# Tuning a nanobody against a Bacillaceae acylphosphatase

Target acylphosphatase: MVRLHITVSGNVQGVGYRYFAQMKASQFGITGWVRNLSEGGVEIVAVGDRENLEQFMDSLREGNPFSKVTDISFVELEDTEPFHSFKIKY

Starting nanobody (VHH): EVQLVESGGGLVQPGGSLTLSCAASGFTFSTYKMAWYRQAPGKKRELVAYINAKGQTIYMKSVKGRFTISRDNAKNSVYLQMNSLRAEDTAVYYCAASLWGSSYKYWGQGTLVTVSS

Predicted structure:
């Protein structure tokens, strides 16, 4: 189990990106949350197996059809306790 | 037989630069996802940078703006340009390859980068 704090940059607000992230998290068994940042972009905390997180991040980098992802960065966190689900935060 | 061979490691002063190279053979390079991992003494191995077959990149936050991952499909090579090096970048750096939809199965032997005065 690995926990990542992920920051997504680009045209990713108001284009269904948070729902896209939630759908991909469900597909790859990722728990955590996603929210819009006030300055633009999206913030994600994601917990899962390393292999599943790699596939999740690949999906996040490609984005959904209405989004344009220009950059992703991440920090690996120490606490790996999973969440109950993957939720959109407001 | 799949081989990944890293090179370009060495001793460098803080603020300096190095370019790491990884030469790949034994698979269709242009379709693989490539990554650089690193492992410092006493720490777990961590993802530094990733580049997919389309050339899209992901970076560890602490290296963003300082490191650049790139690929040259004609030379079956992936590179890590490391600028503004810091002591905390000292580690063995590993090249890794992932087949579509799977974890990194193929790893290089590693190249040591030491950042010290």
């Amino acid at each position: 189990m690995v926990r990542l704090h992920i920051t997504v940059s680009g045209n990713v607000q108001g284009v269904g990106y948070r729902y896209f992230a939630q759908m991909k998290a469900s597909q790859f068994g990722i728990t955590g949350w996603v929210r819009n940042l006030s300055e633009g972009g999206v913030e994600i905390v994601a917990v899962g197996d390393r292999e599943n997180l790699e596939q999740f991040m690949d999906s996040l980098r490609e984005g959904n059809p209405f989004s344009k992802v220009t950059d992703i960065s991440f920090v690996e966190l120490e606490d790996t306790e999973p969440f109950h689900s993957f939720k959109i935060k407001y | 037989e799949v081989q990944l061979v890293e090179s370009g490691g060495g001793l460098v002063q803080p603020g300096g630069s190095l370019t790491l190279s990884c030469a790949a053979s034994g698979f269709t390079f242009s379709t693989y996802k490539m990554a650089w991992y690193r492992q410092a003494p006493g720490k777990k191995r961590e993802l530094v940078a990733y580049i997919n077959a389309k050339g899209q990149t992901i970076y560890m936050k602490s290296v963003k703006g300082r490191f650049t991952i790139s690929r040259d499909n004609a030379k079956n090579s992936v590179y890590l340009q490391m600028n503004s090096l810091r002591a905390e970048d000292t580690a063995v750096y590993y090249c890794a390859a992932s087949l579509w939809g799977s974890s990194y199965k193929y790893w290089g032997q590693g190249t040591l980068v030491t950042v010290s005065s």

The site on the target combined a mostly acidic helical surface (E51, E54, Q55, M57, D58, R61, E62) with a neighbouring strand, V69 to V75. The starting binder lay across both: its K33 and Y50 met target D58, its I58 sat between helix and strand, and its Y59 and K61 paired backbones with target F74. Numbering is sequential along each chain and follows no antibody scheme.

All structures and binding effects here were computed, not measured. Each trial modified the template, meaning the best design up to that point.

## Trial 1: Y50→D

With Y50→D introduced in CDR2, predicted affinity for the target rose. The tyrosine had rested against target D58 and hydrogen-bonded to it. The aspartate formed a salt bridge with target R61 instead, and the binder shifted, bringing its N52 against that arginine. The new pairing apparently outweighed having binder D50 near target D58 and binder K33 near target R61, both like-charge encounters. This became the template.

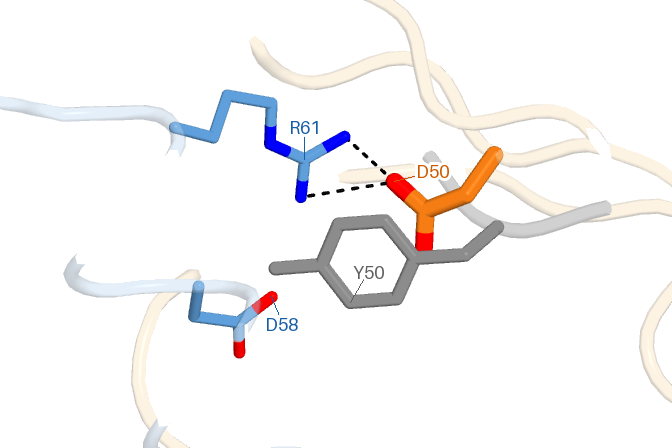
Y50→D beside target D58 and R61, with the old side chain in gray, the new one in orange and target residues in blue. Here and below, any dashes link polar atoms that lie close in one sampled model; a bond that most other predictions lack is treated as absent in the text.

## Trial 2: I58→W

Binding-wise, the I58→W variant was predicted to be severely impaired. This CDR2 isoleucine had nestled among target M57, R61, I72 and F74, and with tryptophan the binder could not be placed reliably. The indole was probably too large for the space between helix and strand.

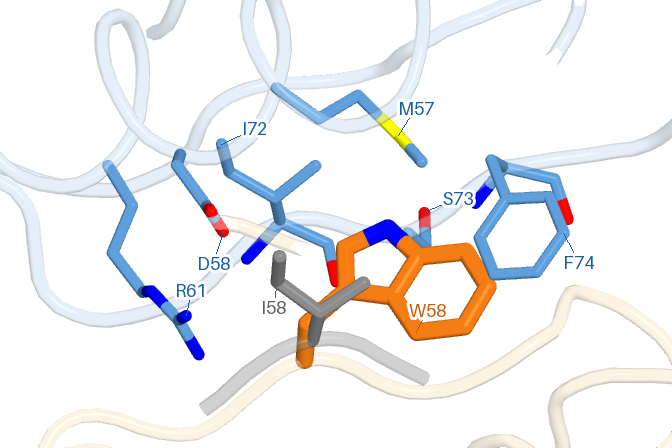
I58→W laid onto the template's pose, among target M57, R61, I72 and F74.

## Trial 3: N52→Q

The computed outcome of N52→Q for target engagement was a large loss. The CDR2 asparagine had lain against target R61, whereas the glutamine variant gave no trustworthy complex. Glutamine keeps the amide and adds a methylene, so length may have mattered, though there were no new contacts to check.

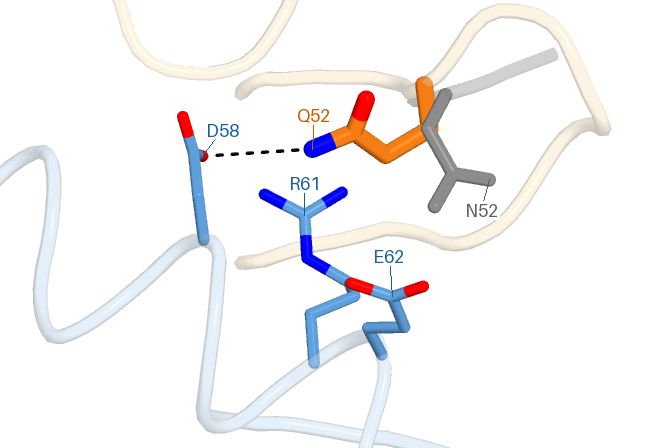
N52→Q near target D58, R61 and E62.

## Trial 4: D50→I, T57→E and S103→E

With D50→I, T57→E and S103→E introduced, modelled affinity fell sharply. In a shifted pose, binder I50 touched target E54, and the salt bridge to target R61 was gone. Binder position 57 traded its backbone pairing with target I72 for a backbone hydrogen bond to R61. In CDR3, E103 only grazed target E51, as the serine had. Losing the bridge and adding glutamates near an acidic surface were both plausible costs, but they could not be separated.

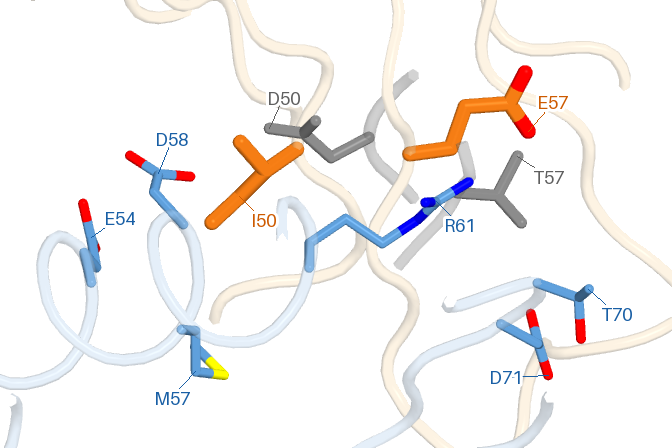
T57→E and D50→I with target E54, D58, R61, T70 and D71.

## Trial 5: N52→D

The N52→D variant was predicted to bind far more weakly. The aspartate kept the contact with target R61 and added a salt bridge to it. However, binder K54 lost its bridge to target E62, and binder T57 lost its backbone pairing with target I72. Another carboxylate so near target D58 and E62 may have cost more than it returned.

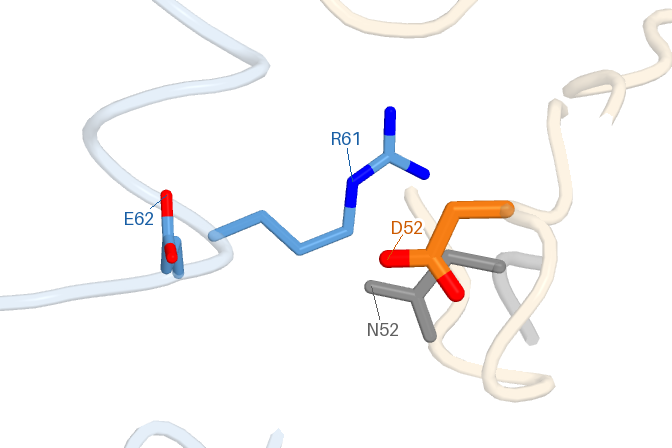
N52→D beside target R61 and E62.

## Trial 6: Q56→I

The predicted outcome of Q56→I in CDR2 was an improvement in binding. The glutamine side chain had hydrogen-bonded to the backbone of target R61 and V69. Isoleucine gave that up, kept its own backbone bond to R61, and extended its packing from R61 to V69 and T70. Binder G101 also gained a backbone hydrogen bond to target D58, which binder D50 no longer crowded. A branched nonpolar side chain seemed to suit this patch, and I56 joined D50 in the template.

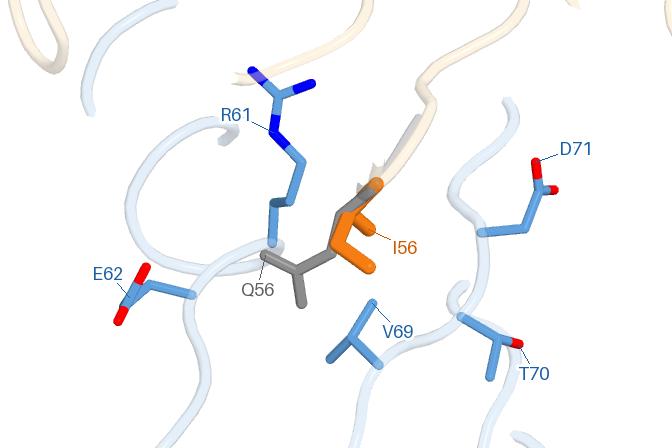
Q56→I with target R61, E62, V69, T70 and D71.

## Trial 7: I58→E

With I58→E introduced, computed affinity dropped steeply. The isoleucine had fitted against target M57, R61, I72 and F74, while the variant had no dependable binding mode. Despite the nearby arginine, burying a carboxylate among mostly nonpolar groups was probably too expensive.

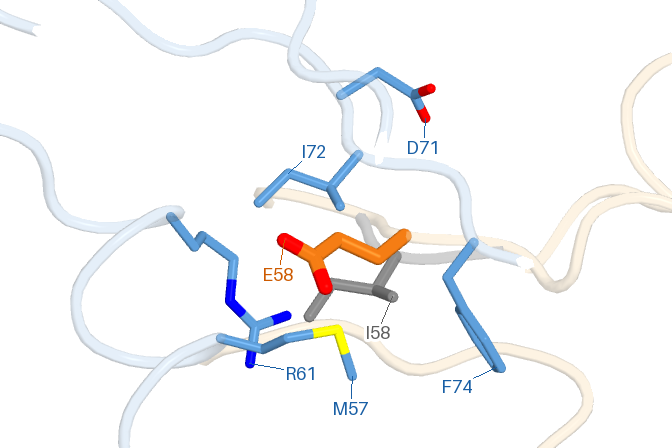
I58→E laid onto the template's pose, with target M57, R61, D71, I72 and F74.

## Trial 8: T31→I, D50→Y and I56→R

Binding-wise, the variant with T31→I, D50→Y and I56→R was heavily impaired in the prediction. Position 31 in CDR1 made no lasting contact before or after. The pose moved, and binder Y50 engaged target E54 and D58 in place of the bridge to R61. Binder R56 paired with target E62, but left V69 and T70 and put positive charge beside R61. Undoing both earlier gains was the likely problem, although neither change was isolated.

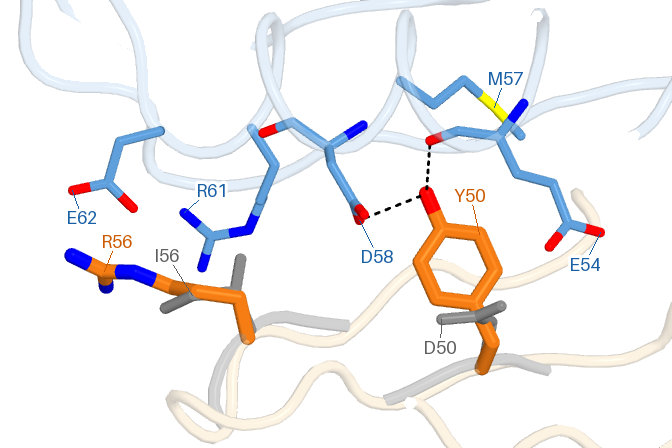
I56→R and D50→Y with target E54, D58, R61 and E62, the old binder laid onto the new pose.

## Trial 9: D50→Y, I56→N and S103→Y

The outcome of D50→Y, I56→N and S103→Y was a large loss of predicted binding. Again the pose shifted, with binder Y50 settling on target E54 and D58. Binder N56 retained only its packing against target R61, and binder Y103 hardly reached target E51. As in trial 8, the tyrosine's hydrogen bonds seemed a poor exchange for the lost salt bridge and nonpolar contact.

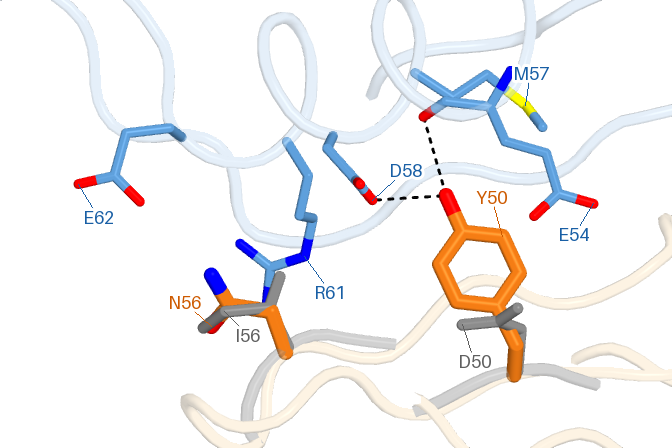
I56→N and D50→Y with target E54, D58, R61 and E62, the old binder laid onto the new pose.

## Trial 10: I56→P, S103→R and Y104→P

With I56→P, S103→R and Y104→P in place, expected affinity fell a long way. Binder R103 gained a salt bridge to target E51, but binder P56 lost touch with target V69 and T70. Position 104 had no stable contact either way, while nearby G101 lost its bond to target D58. Either proline could have distorted its loop, masking any benefit from the arginine.

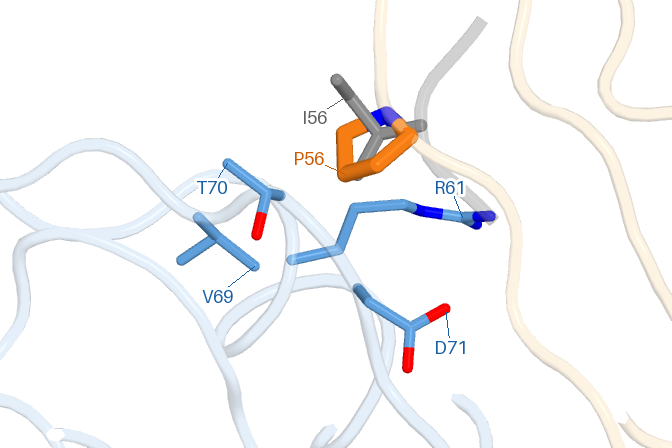
I56→P beside target R61, V69, T70 and D71.

## Trial 11: N52→Q

Tried on the template carrying I56, the N52→Q variant was predicted to be strongly impaired. This time the glutamine could be seen against target R61, like the asparagine before it. Binder W100 gained a hydrogen bond to target E62, but binder K54 lost its bridge there, binder I56 slipped off target V69, and binder D50 again approached target D58. The extra length seemed to disturb the neighbours.

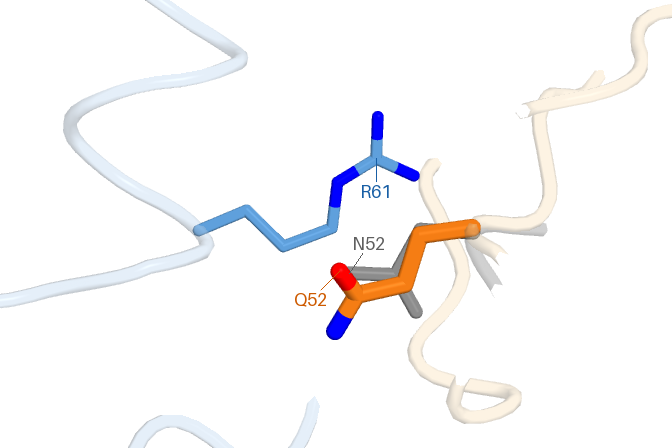
N52→Q next to target R61.

## Trial 12: I58→L

The modelled outcome of I58→L for target engagement was a major loss. Leucine touched the same target residues as isoleucine (M57, R61, I72 and F74), so the contacts did not explain it. Isoleucine's β-branch may have fitted the groove better or favored the extended backbone needed here.

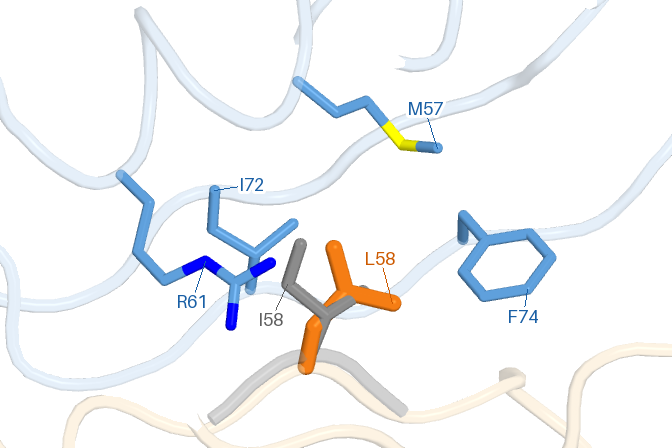
I58→L among target M57, R61, I72 and F74.

## Trial 13: I51→L, I58→F and G101→A

With I51→L, I58→F and G101→A introduced, predicted affinity fell drastically. In the template, binder I51 had merely brushed target R61, binder I58 had filled the groove, and binder G101 had bonded to target D58. The variant yielded no credible placement. Earlier results made position 58 the main suspect, without clearing the other substitutions.

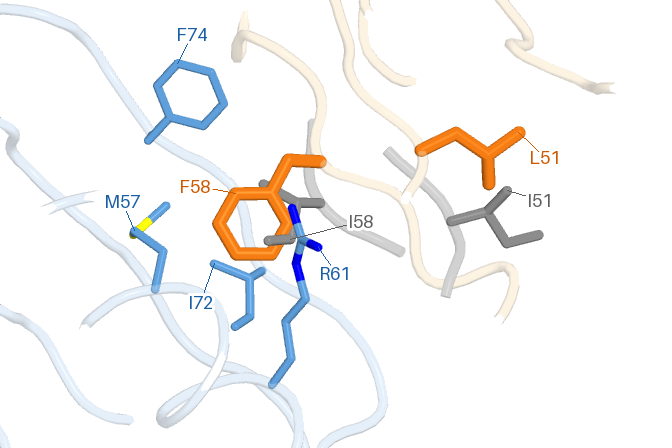
I58→F and I51→L laid onto the template's pose, with target M57, R61, I72 and F74.

## Trial 14: Y59→H, L99→Q and S103→K

Binding-wise, the variant with Y59→H, L99→Q and S103→K was predicted to be improved. In CDR2, H59 kept the backbone pairing with target I72 and F74, and added a hydrogen bond to D71 and contact with S73. In CDR3, K103 formed a salt bridge with target E51, which serine had scarcely reached, while position 99 still made no consistent contact.

Elsewhere, binder Y37 engaged target E54, and binder N52 hydrogen-bonded to target E62 as binder K54 lost its bridge there. H59 and K103 both suited their acidic partners, but neither could be credited alone. All three substitutions entered the template.

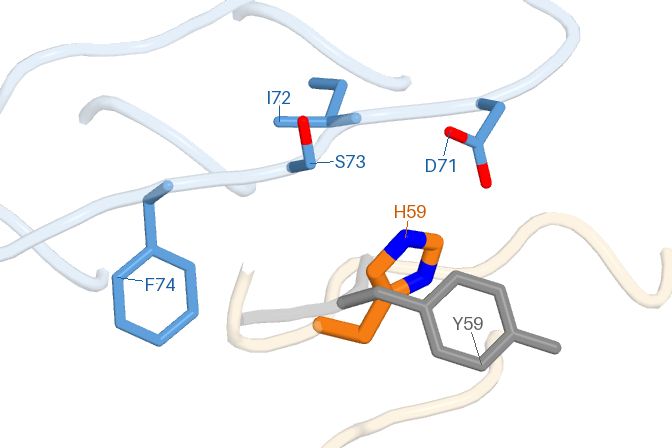
Y59→H alongside target D71, I72, S73 and F74.

## Trial 15: D50→E

The outcome of D50→E was a large loss in computed binding. Glutamate preserved the salt bridge to target R61 and also leaned on it, but brought its charge close to target D58. Binder Y37 lost its packing against target E54 too. Since aspartate had tolerated being near D58 in trial 1, the longer reach probably mattered along with any repulsion.

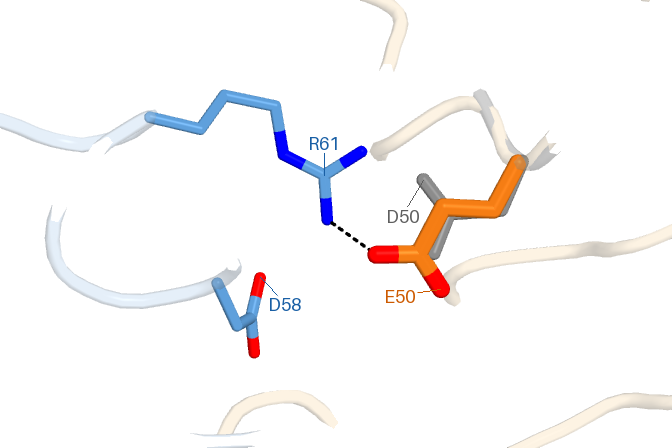
D50→E beside target D58 and R61.

## Trial 16: K103→R

With K103→R introduced, predicted affinity held roughly steady. Arginine kept the salt bridge to target E51 and added some packing against it, suggesting that either long cation could serve. The template retained K103.

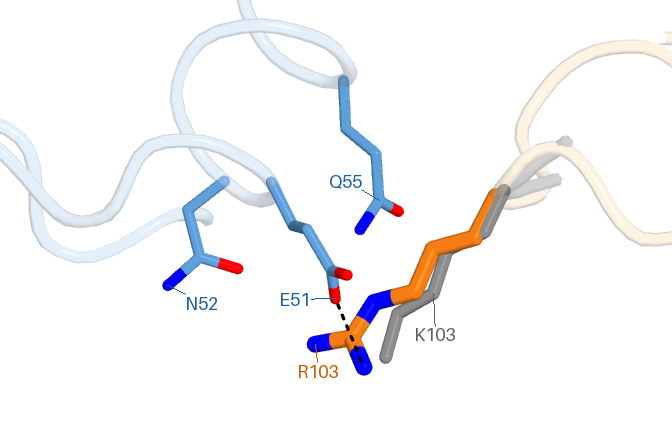
K103→R near target E51, N52 and Q55.

## Trial 17: I58→T

The I58→T variant was badly impaired in modelled binding. Threonine still touched target I72 and F74 and hydrogen-bonded to R61, but lost the packing against M57 and R61. Binder N52 also let go of target R61 and E62. A β-branch was apparently insufficient without isoleucine's nonpolar bulk.

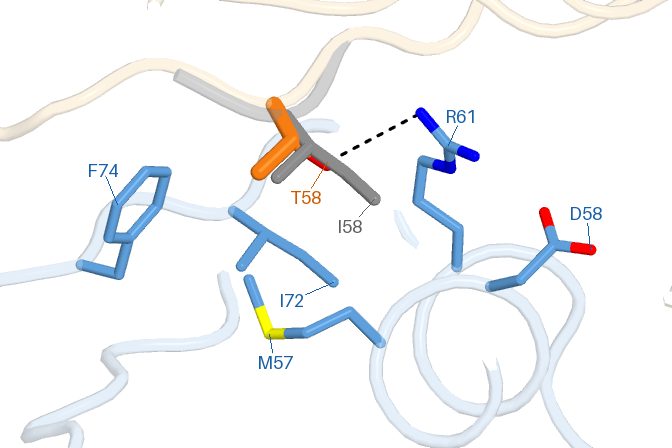
I58→T among target M57, D58, R61, I72 and F74.

## The best design

The template from trial 14 was the best overall, with far better predicted binding than the start. It carried Y50→D, Q56→I, Y59→H, L99→Q and S103→K.

Final nanobody: EVQLVESGGGLVQPGGSLTLSCAASGFTFSTYKMAWYRQAPGKKRELVADINAKGITIHMKSVKGRFTISRDNAKNSVYLQMNSLRAEDTAVYYCAASQWGSKYKYWGQGTLVTVSS

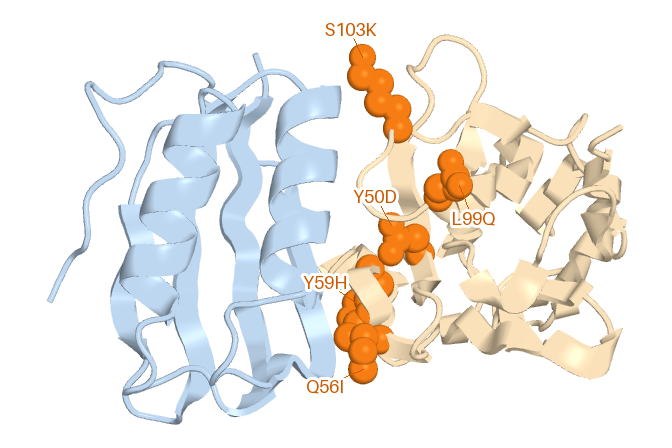
The whole final complex, with the target in pale blue, the binder in pale orange and side chains that differ from the start as orange spheres.

## What this target wants from a binder

The predictions favored an interface carried by CDR2, closely fitted around target R61 and paired with the target strand through the backbone of binder residues 57, 59 and, just beyond the loop, 61. Binder position 58 called for isoleucine in the groove formed by target M57, R61, I72 and F74. Aromatic, acidic and small polar replacements fared much worse, as did leucine.

Around target R61, the preferred binder residues were a short acid at 50, a short neutral amide at 52, and isoleucine at 56 to reach target V69 and T70. Histidine at 59 facing target D71 and lysine at 103 facing target E51 were favored as part of a combined change, with arginine about equally good at 103.

The predictions argued against lengthening binder residues 50 or 52, adding an acid at 52 and, less certainly, putting prolines at 56 or 104. A new salt bridge did not guarantee a gain, so each substitution is best judged by what happens to its neighbours as well.